Interviewer: The target is barrier-to-autointegration factor: MSSTSQKHRDFVAEPMGDKPVGTLAGIGEVLGKKLEEKGFDKAYVVLGQFLVLRKDESLFGEWLKETCGANARQARDCAGCLREWCDAFL

The starting nanobody, numbered sequentially along its chain, is: QVQLVESGGGSVQAGGSLRLSCAASGQISDVLAVGWFRQAPGKEREGVAALKTRSGKTYYADSVKGRFTVSLDNAKNTVYLQMNSLKPEDTALYYCAATEKGFDDWLDPNGYAYWGQGTQVTVSA

Folding the sequences together gives this model.
Amino acid sequence: MSSTSQKHRDFVAEPMGDKPVGTLAGIGEVLGKKLEEKGFDKAYVVLGQFLVLRKDESLFGEWLKETCGANARQARDCAGCLREWCDAFL
Amino acid sequence: QVQLVESGGGSVQAGGSLRLSCAASGQISDVLAVGWFRQAPGKEREGVAALKTRSGKTYYADSVKGRFTVSLDNAKNTVYLQMNSLKPEDTALYYCAATEKGFDDWLDPNGYAYWGQGTQVTVSA
Repeated sequence: MSSTSQKHRDFVAEPMGDKPVGTLAGIGEVLGKKLEEKGFDKAYVVLGQFLVLRKDESLFGEWLKETCGANARQARDCAGCLREWCDAFL
Repeated sequence: QVQLVESGGGSVQAGGSLRLSCAASGQISDVLAVGWFRQAPGKEREGVAALKTRSGKTYYADSVKGRFTVSLDNAKNTVYLQMNSLKPEDTALYYCAATEKGFDDWLDPNGYAYWGQGTQVTVSA
């Protein structure tokens, strides 16, 4: 049984479309604003970075920490959310 | 945990059709994929068809492409395998299986964690 948040479950249940970056698990208002300031305003833009890093959750997590100040838990949550979304839809 | 029960197997002459059903006890949309596998006597279990439950994306073995169709009915919590133009080489014990984990080959039986007990399909010449 996976221990995942409702935010995670909601995100991976359907195609992401043009959902804001803040809909990703682990990304709240503060981190979302920081990501938006750097051009990552939509979840699909963050997915693009995840894919460029070849879905490597560790490398993506480090990028997220450096880019918007995510802590380890937030980075893991976001990476896991994107990975499950990819497994379900790609 | 999801429990799977296959039904719809039987005997048919070559060229005939059968529809297999895989009824799930849990929410089928909670798994990533459901696959159909088969095993003939003396052969290894092989993937036949798979369906990703959220996207509806389907995968088929080359040997069945164009003849078999996998589909999902969420309301009935059931996955179907429509088998048309059956051939004697399709004779096998057919299993449905489900997985909650992603992997590279959706027709690889090693990626699936939950298995039904199987239903026999026999195709006579």

Designer: Every structure and change in binding here is predicted, not measured.

Interviewer: What is your verdict on the binder replacements L32I and S55A: help, hindrance or neither?

Designer: A large predicted hindrance, so the starting design remains the incumbent. Originally, L32 in CDR1 rests against target D87 and A88, while S55 in CDR2 hydrogen-bonds to the backbone of A88 and touches F89. Alanine cannot make that side-chain bond, but the mutant has no reliable placement, leaving the cause uncertain.

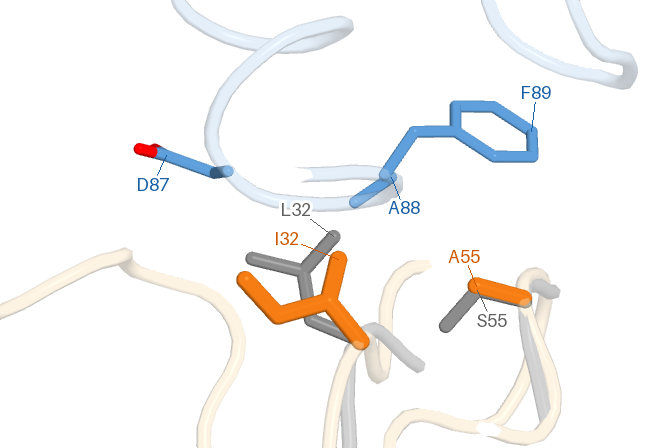
L32I and S55A near target D87, A88 and F89, with old side chains gray, new ones orange and the target blue. Here and below, any dashes link polar atoms that lie close in one sampled model; the discussion ignores those that don't recur across predictions.

Interviewer: Does L32I with T53P reduce affinity?

Designer: No, it raises predicted affinity, and this mutant becomes the incumbent. I32 keeps leucine's contacts with target D87 and A88. Position 53 makes no lasting contact either way, and binder K52 stops packing against A88. These contacts don't explain the gain, though proline might stiffen CDR2.

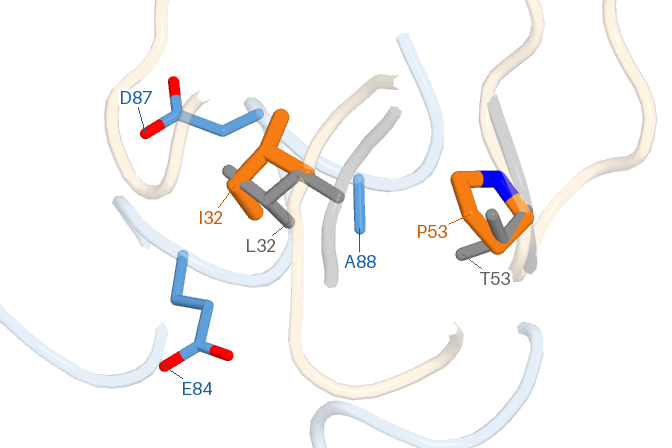
L32I and T53P near target E84, D87 and A88.

Interviewer: Do K52H and R54Y weaken binding?

Designer: Yes, predicted affinity falls sharply, and no convincing complex forms. In the incumbent's CDR2, K52 hydrogen-bonds to the backbone of target D87 and L90. R54 bonds to the backbone of V12, forms a salt bridge with E84 and lies against A88 and F89. The aromatic replacements probably lack the flexible reach and positive charge these interactions need.

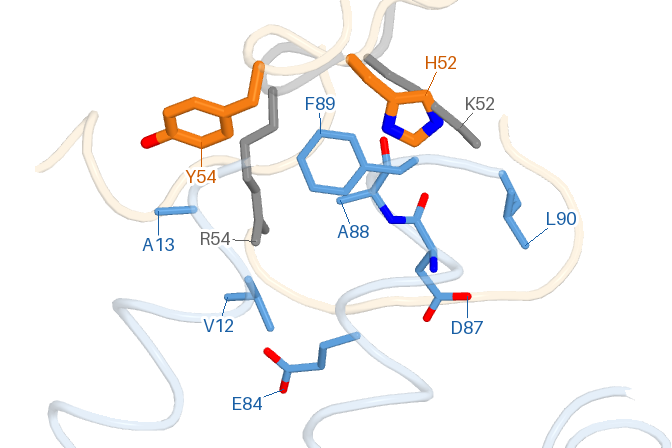
K52H and R54Y near target V12, E84, D87 and L90.

Interviewer: How do you judge V31L with E100D?

Designer: Neither help nor hindrance in the prediction, so the incumbent stays. Position 31 in CDR1 and position 100 in CDR3 have no stable target contact before or after. Both replacements preserve the side chain's character, which may be why little changes.

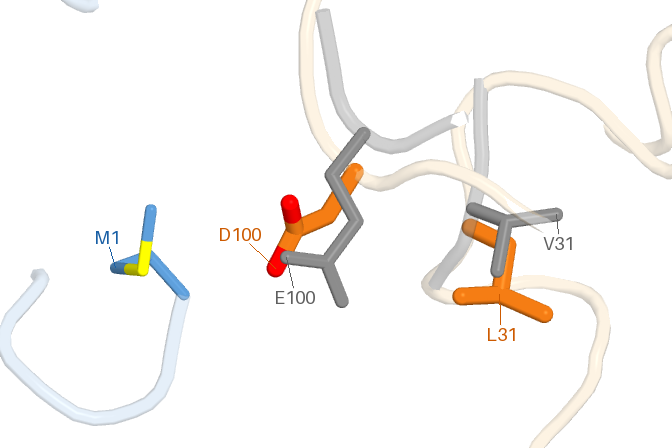
V31L and E100D with target M1.

Interviewer: Do K52V and G102N lower affinity?

Designer: Yes, the modelled loss is large, with no dependable pose. Valine cannot supply lysine's hydrogen bonds to target D87 and L90. Meanwhile, G102 in CDR3 bonds to D87 through its own backbone, an arrangement that a side chain might disturb. Either replacement could be responsible.

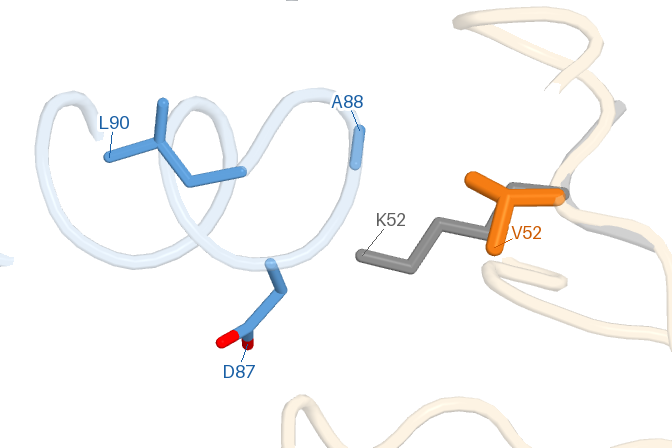
K52V laid onto the incumbent's pose, near target D87, A88 and L90.

Interviewer: Does S55A with W106L reduce affinity?

Designer: No, computed affinity increases, and both are carried forward. A55 gives up serine's bond to target A88 but still packs against F89, a suitable neighbour for a methyl group. In CDR3, W106 only grazes D87, and leucine makes no persistent contact. Neither can take sole credit. Still, L32I and S55A, which fare badly on the starting design, now coexist, so the surrounding sequence seems to matter.

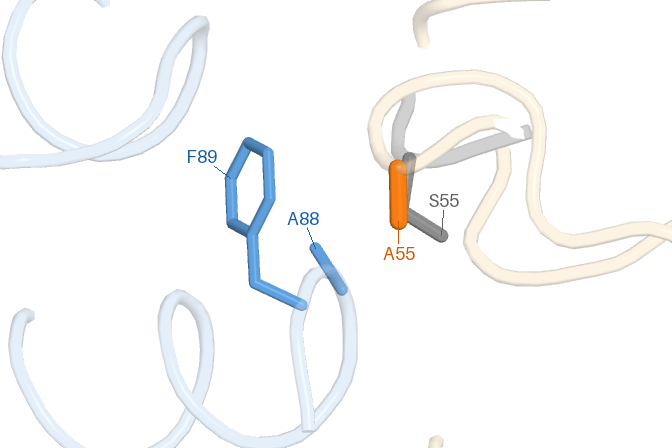
S55A near target A88 and F89.

Interviewer: What is your verdict on I32V and A55D?

Designer: A severe hindrance, as predicted: the mutant finds no clear docking position. Valine shortens the side chain lying against target D87 and A88. Aspartate puts a negative charge where alanine meets the hydrophobic F89. Both are plausible costs, and the pair doesn't separate them.

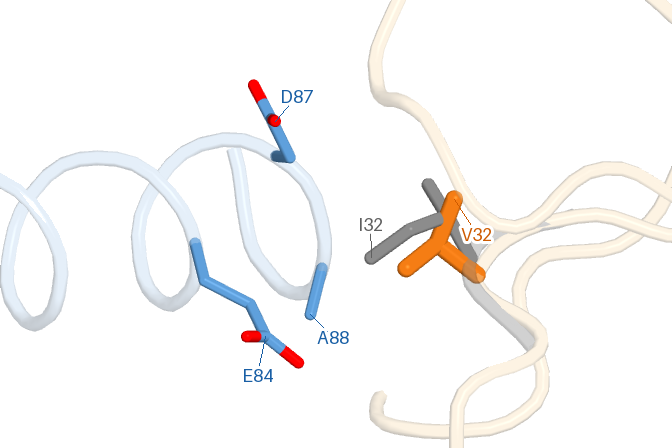
I32V laid onto the incumbent's pose, near target E84, D87 and A88.

Interviewer: Do K52P and G102L reduce affinity?

Designer: Yes, they greatly reduce predicted affinity, leaving the pose unresolved. Proline removes the amine that bonds to target D87 and L90, and it constrains the loop. Leucine adds bulk where glycine's backbone approaches D87, possibly crowding that contact.

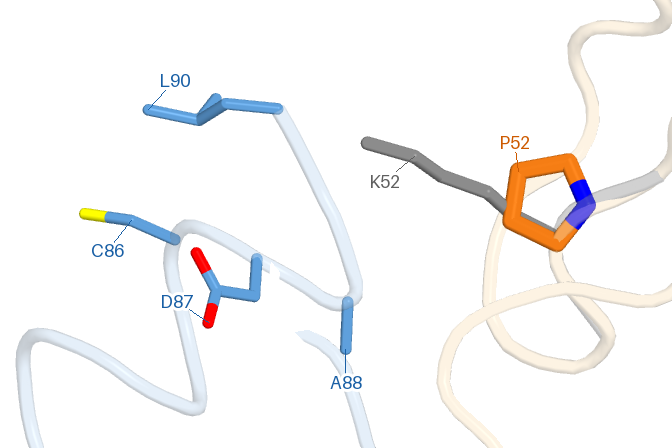
K52P laid onto the incumbent's pose, near target C86, D87, A88 and L90.

Interviewer: Does binding weaken with K52A and R54V?

Designer: Yes, it is expected to weaken greatly, with no trustworthy complex. Small nonpolar groups cannot replace K52's hydrogen bonds or R54's links to target V12 and E84. Valine probably also falls short of A13, A88 and F89, which the arginine now lies against. With both small and aromatic pairs faring badly, long, positively charged donors look important here.

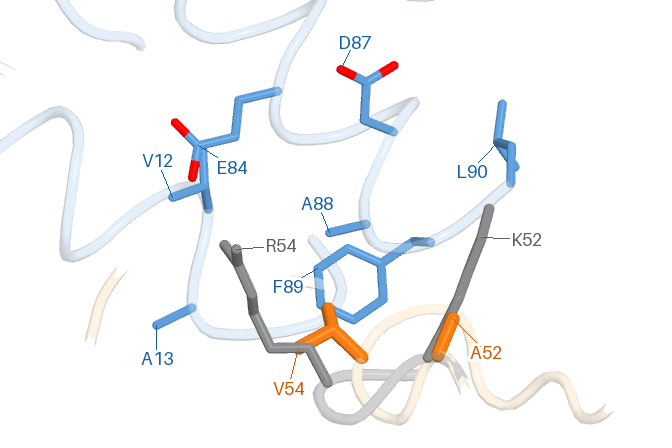
K52A and R54V laid onto the incumbent's pose, near target V12, E84, D87 and L90.

Interviewer: Are R54I and G102F a help, a hindrance or neither?

Designer: A major hindrance in the model, which cannot place the binder with confidence. Binder K52 is retained, so it evidently isn't enough. Isoleucine offers a hydrophobic surface but no salt bridge to target E84 or side-chain bond to V12. Phenylalanine may also obstruct the backbone contact with D87.

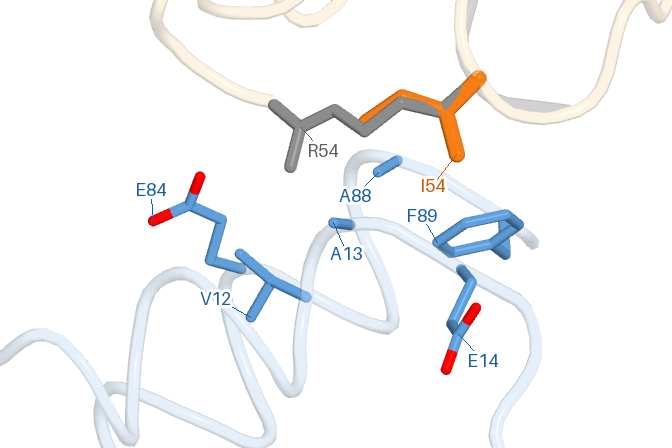
R54I laid onto the incumbent's pose, near target V12, A13, E84 and F89.

Interviewer: Does R54I with G102H lower affinity?

Designer: Yes, predicted affinity is far below the incumbent's, again without a credible pose. A smaller, more polar ring beside target D87 brings no rescue. Losing arginine's bonds could explain both R54I mutants, but so could losing glycine.

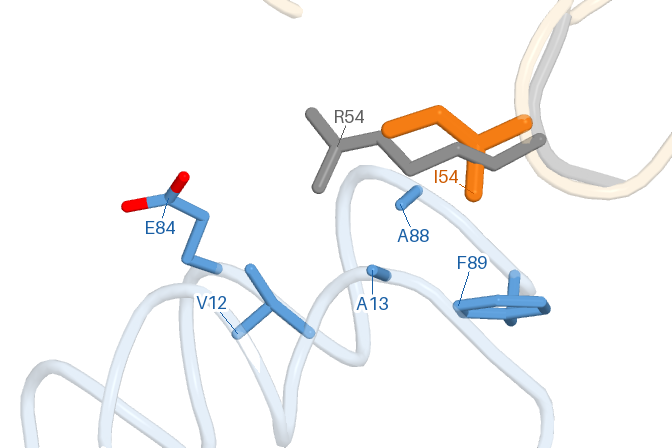
R54I near target V12, A13, E84, A88 and F89.

Interviewer: Do V31L and I32L reduce affinity?

Designer: Yes, computed affinity decreases, though less drastically, and the incumbent stays. Position 31 remains out of regular contact, and L32 touches target D87 and A88 just as isoleucine does. Since V31L appears in an earlier neutral pair, I suspect isoleucine's shape fits better, although the contacts don't show why.

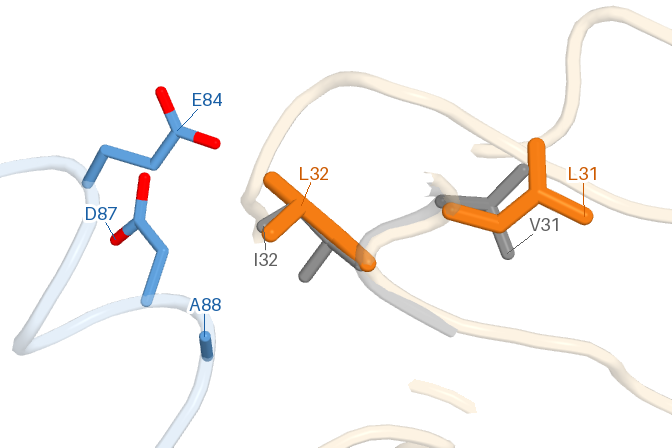
V31L and I32L near target E84, D87 and A88.

Interviewer: How do you judge I32T with G102N?

Designer: A strong predicted hindrance, with no settled binding mode. Threonine branches like isoleucine, but brings a shorter, polar side chain to target D87 and A88. Asparagine again replaces the glycine that bonds to D87. Binder K52 and R54 are both intact, so they cannot secure the pose by themselves.

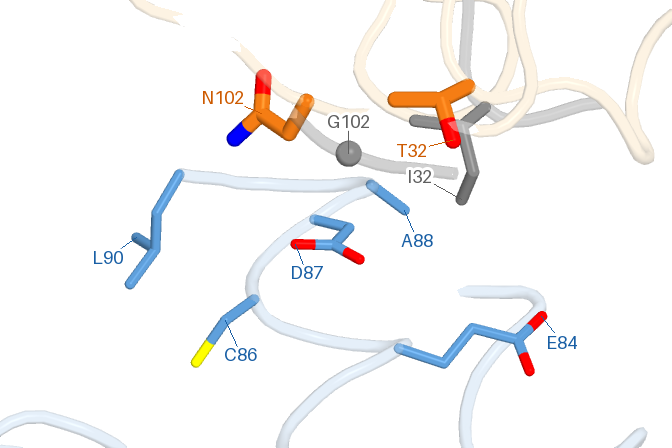
I32T and G102N near target E84, D87 and A88.

Interviewer: Do E100M and G102Y weaken binding?

Designer: Yes, modelled binding is much weaker and the placement uncertain. Binder E100 only brushes target M1, which points suspicion toward tyrosine disrupting G102's backbone bond to D87. Every replacement of that glycine accompanies a large loss, suggesting tight space or a special backbone shape, though none comes alone.

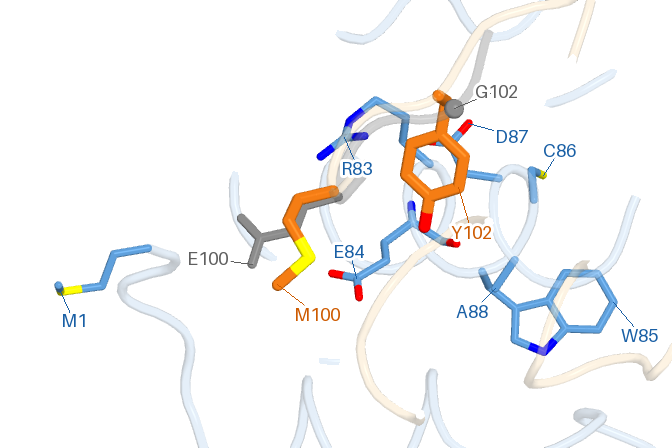
E100M and G102Y laid onto the incumbent's pose, near target M1, R83, E84 and D87.

Interviewer: Does F103S with N110D reduce affinity?

Designer: No, predicted affinity increases, making this the incumbent. Neither CDR3 position holds a target contact before or after, so direct interactions don't explain it. Removing an aromatic ring and adding a charge might alter how the loop sits.

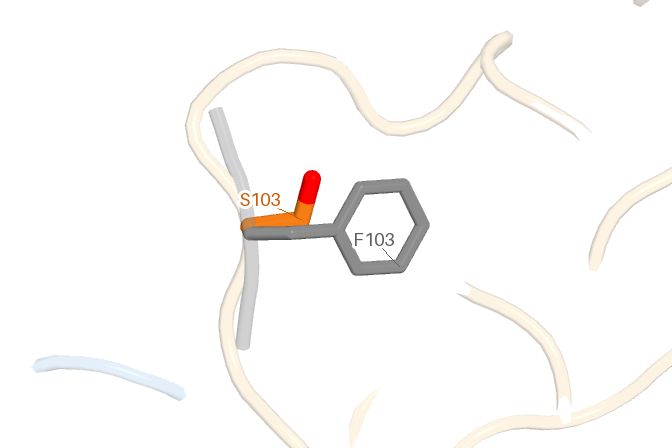
F103S, with no target residue close enough to be drawn.

Interviewer: What is your verdict on A55F and K101I?

Designer: A large predicted hindrance, with no reliable pose, so neither is kept. Phenylalanine may be too big for the spot where alanine meets target F89. Binder K101 only skims D87, but isoleucine removes a positive charge near that acid, which could also matter.

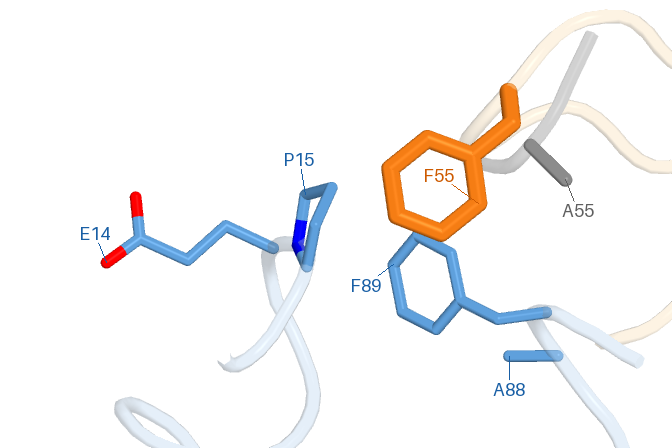
A55F laid onto the incumbent's pose, near target E14, P15, A88 and F89.

Interviewer: Which design is best overall?

Designer: The one carrying L32I, T53P, S55A, F103S, W106L and N110D. It is predicted to bind far better than the start, with moderate confidence in its interface. Its sequence is: QVQLVESGGGSVQAGGSLRLSCAASGQISDVIAVGWFRQAPGKEREGVAALKPRAGKTYYADSVKGRFTVSLDNAKNTVYLQMNSLKPEDTALYYCAATEKGSDDLLDPDGYAYWGQGTQVTVSA

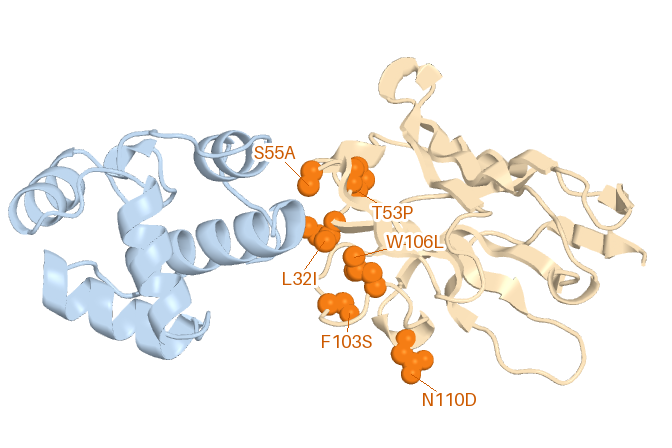
The final complex, with the target pale blue, the binder pale orange and side chains that differ from the start as orange spheres.

Interviewer: What does this target want from a binder?

Designer: The predictions favor gripping the end of its C-terminal helix and the terminal L90, largely through backbone hydrogen bonds. Long, positively charged binder side chains suit this: K52 reaches target D87 and L90, while R54 links V12 and E84 and packs against A13, A88 and F89. Binder K57, never varied, bonds to the backbone of F89 and L90.

Around these, the predictions favor binder isoleucine at 32 against target D87 and A88, a small uncharged residue at 55 against F89, and glycine at 102 for its backbone bond to D87. They argue against replacing K52 or R54 with nonpolar or aromatic residues, shortening 32, putting bulk or negative charge at 55, or adding a side chain at 102. Each improvement includes a replacement at a loop position with little or no target contact, so those positions deserve exploring, though paired replacements leave individual contributions uncertain.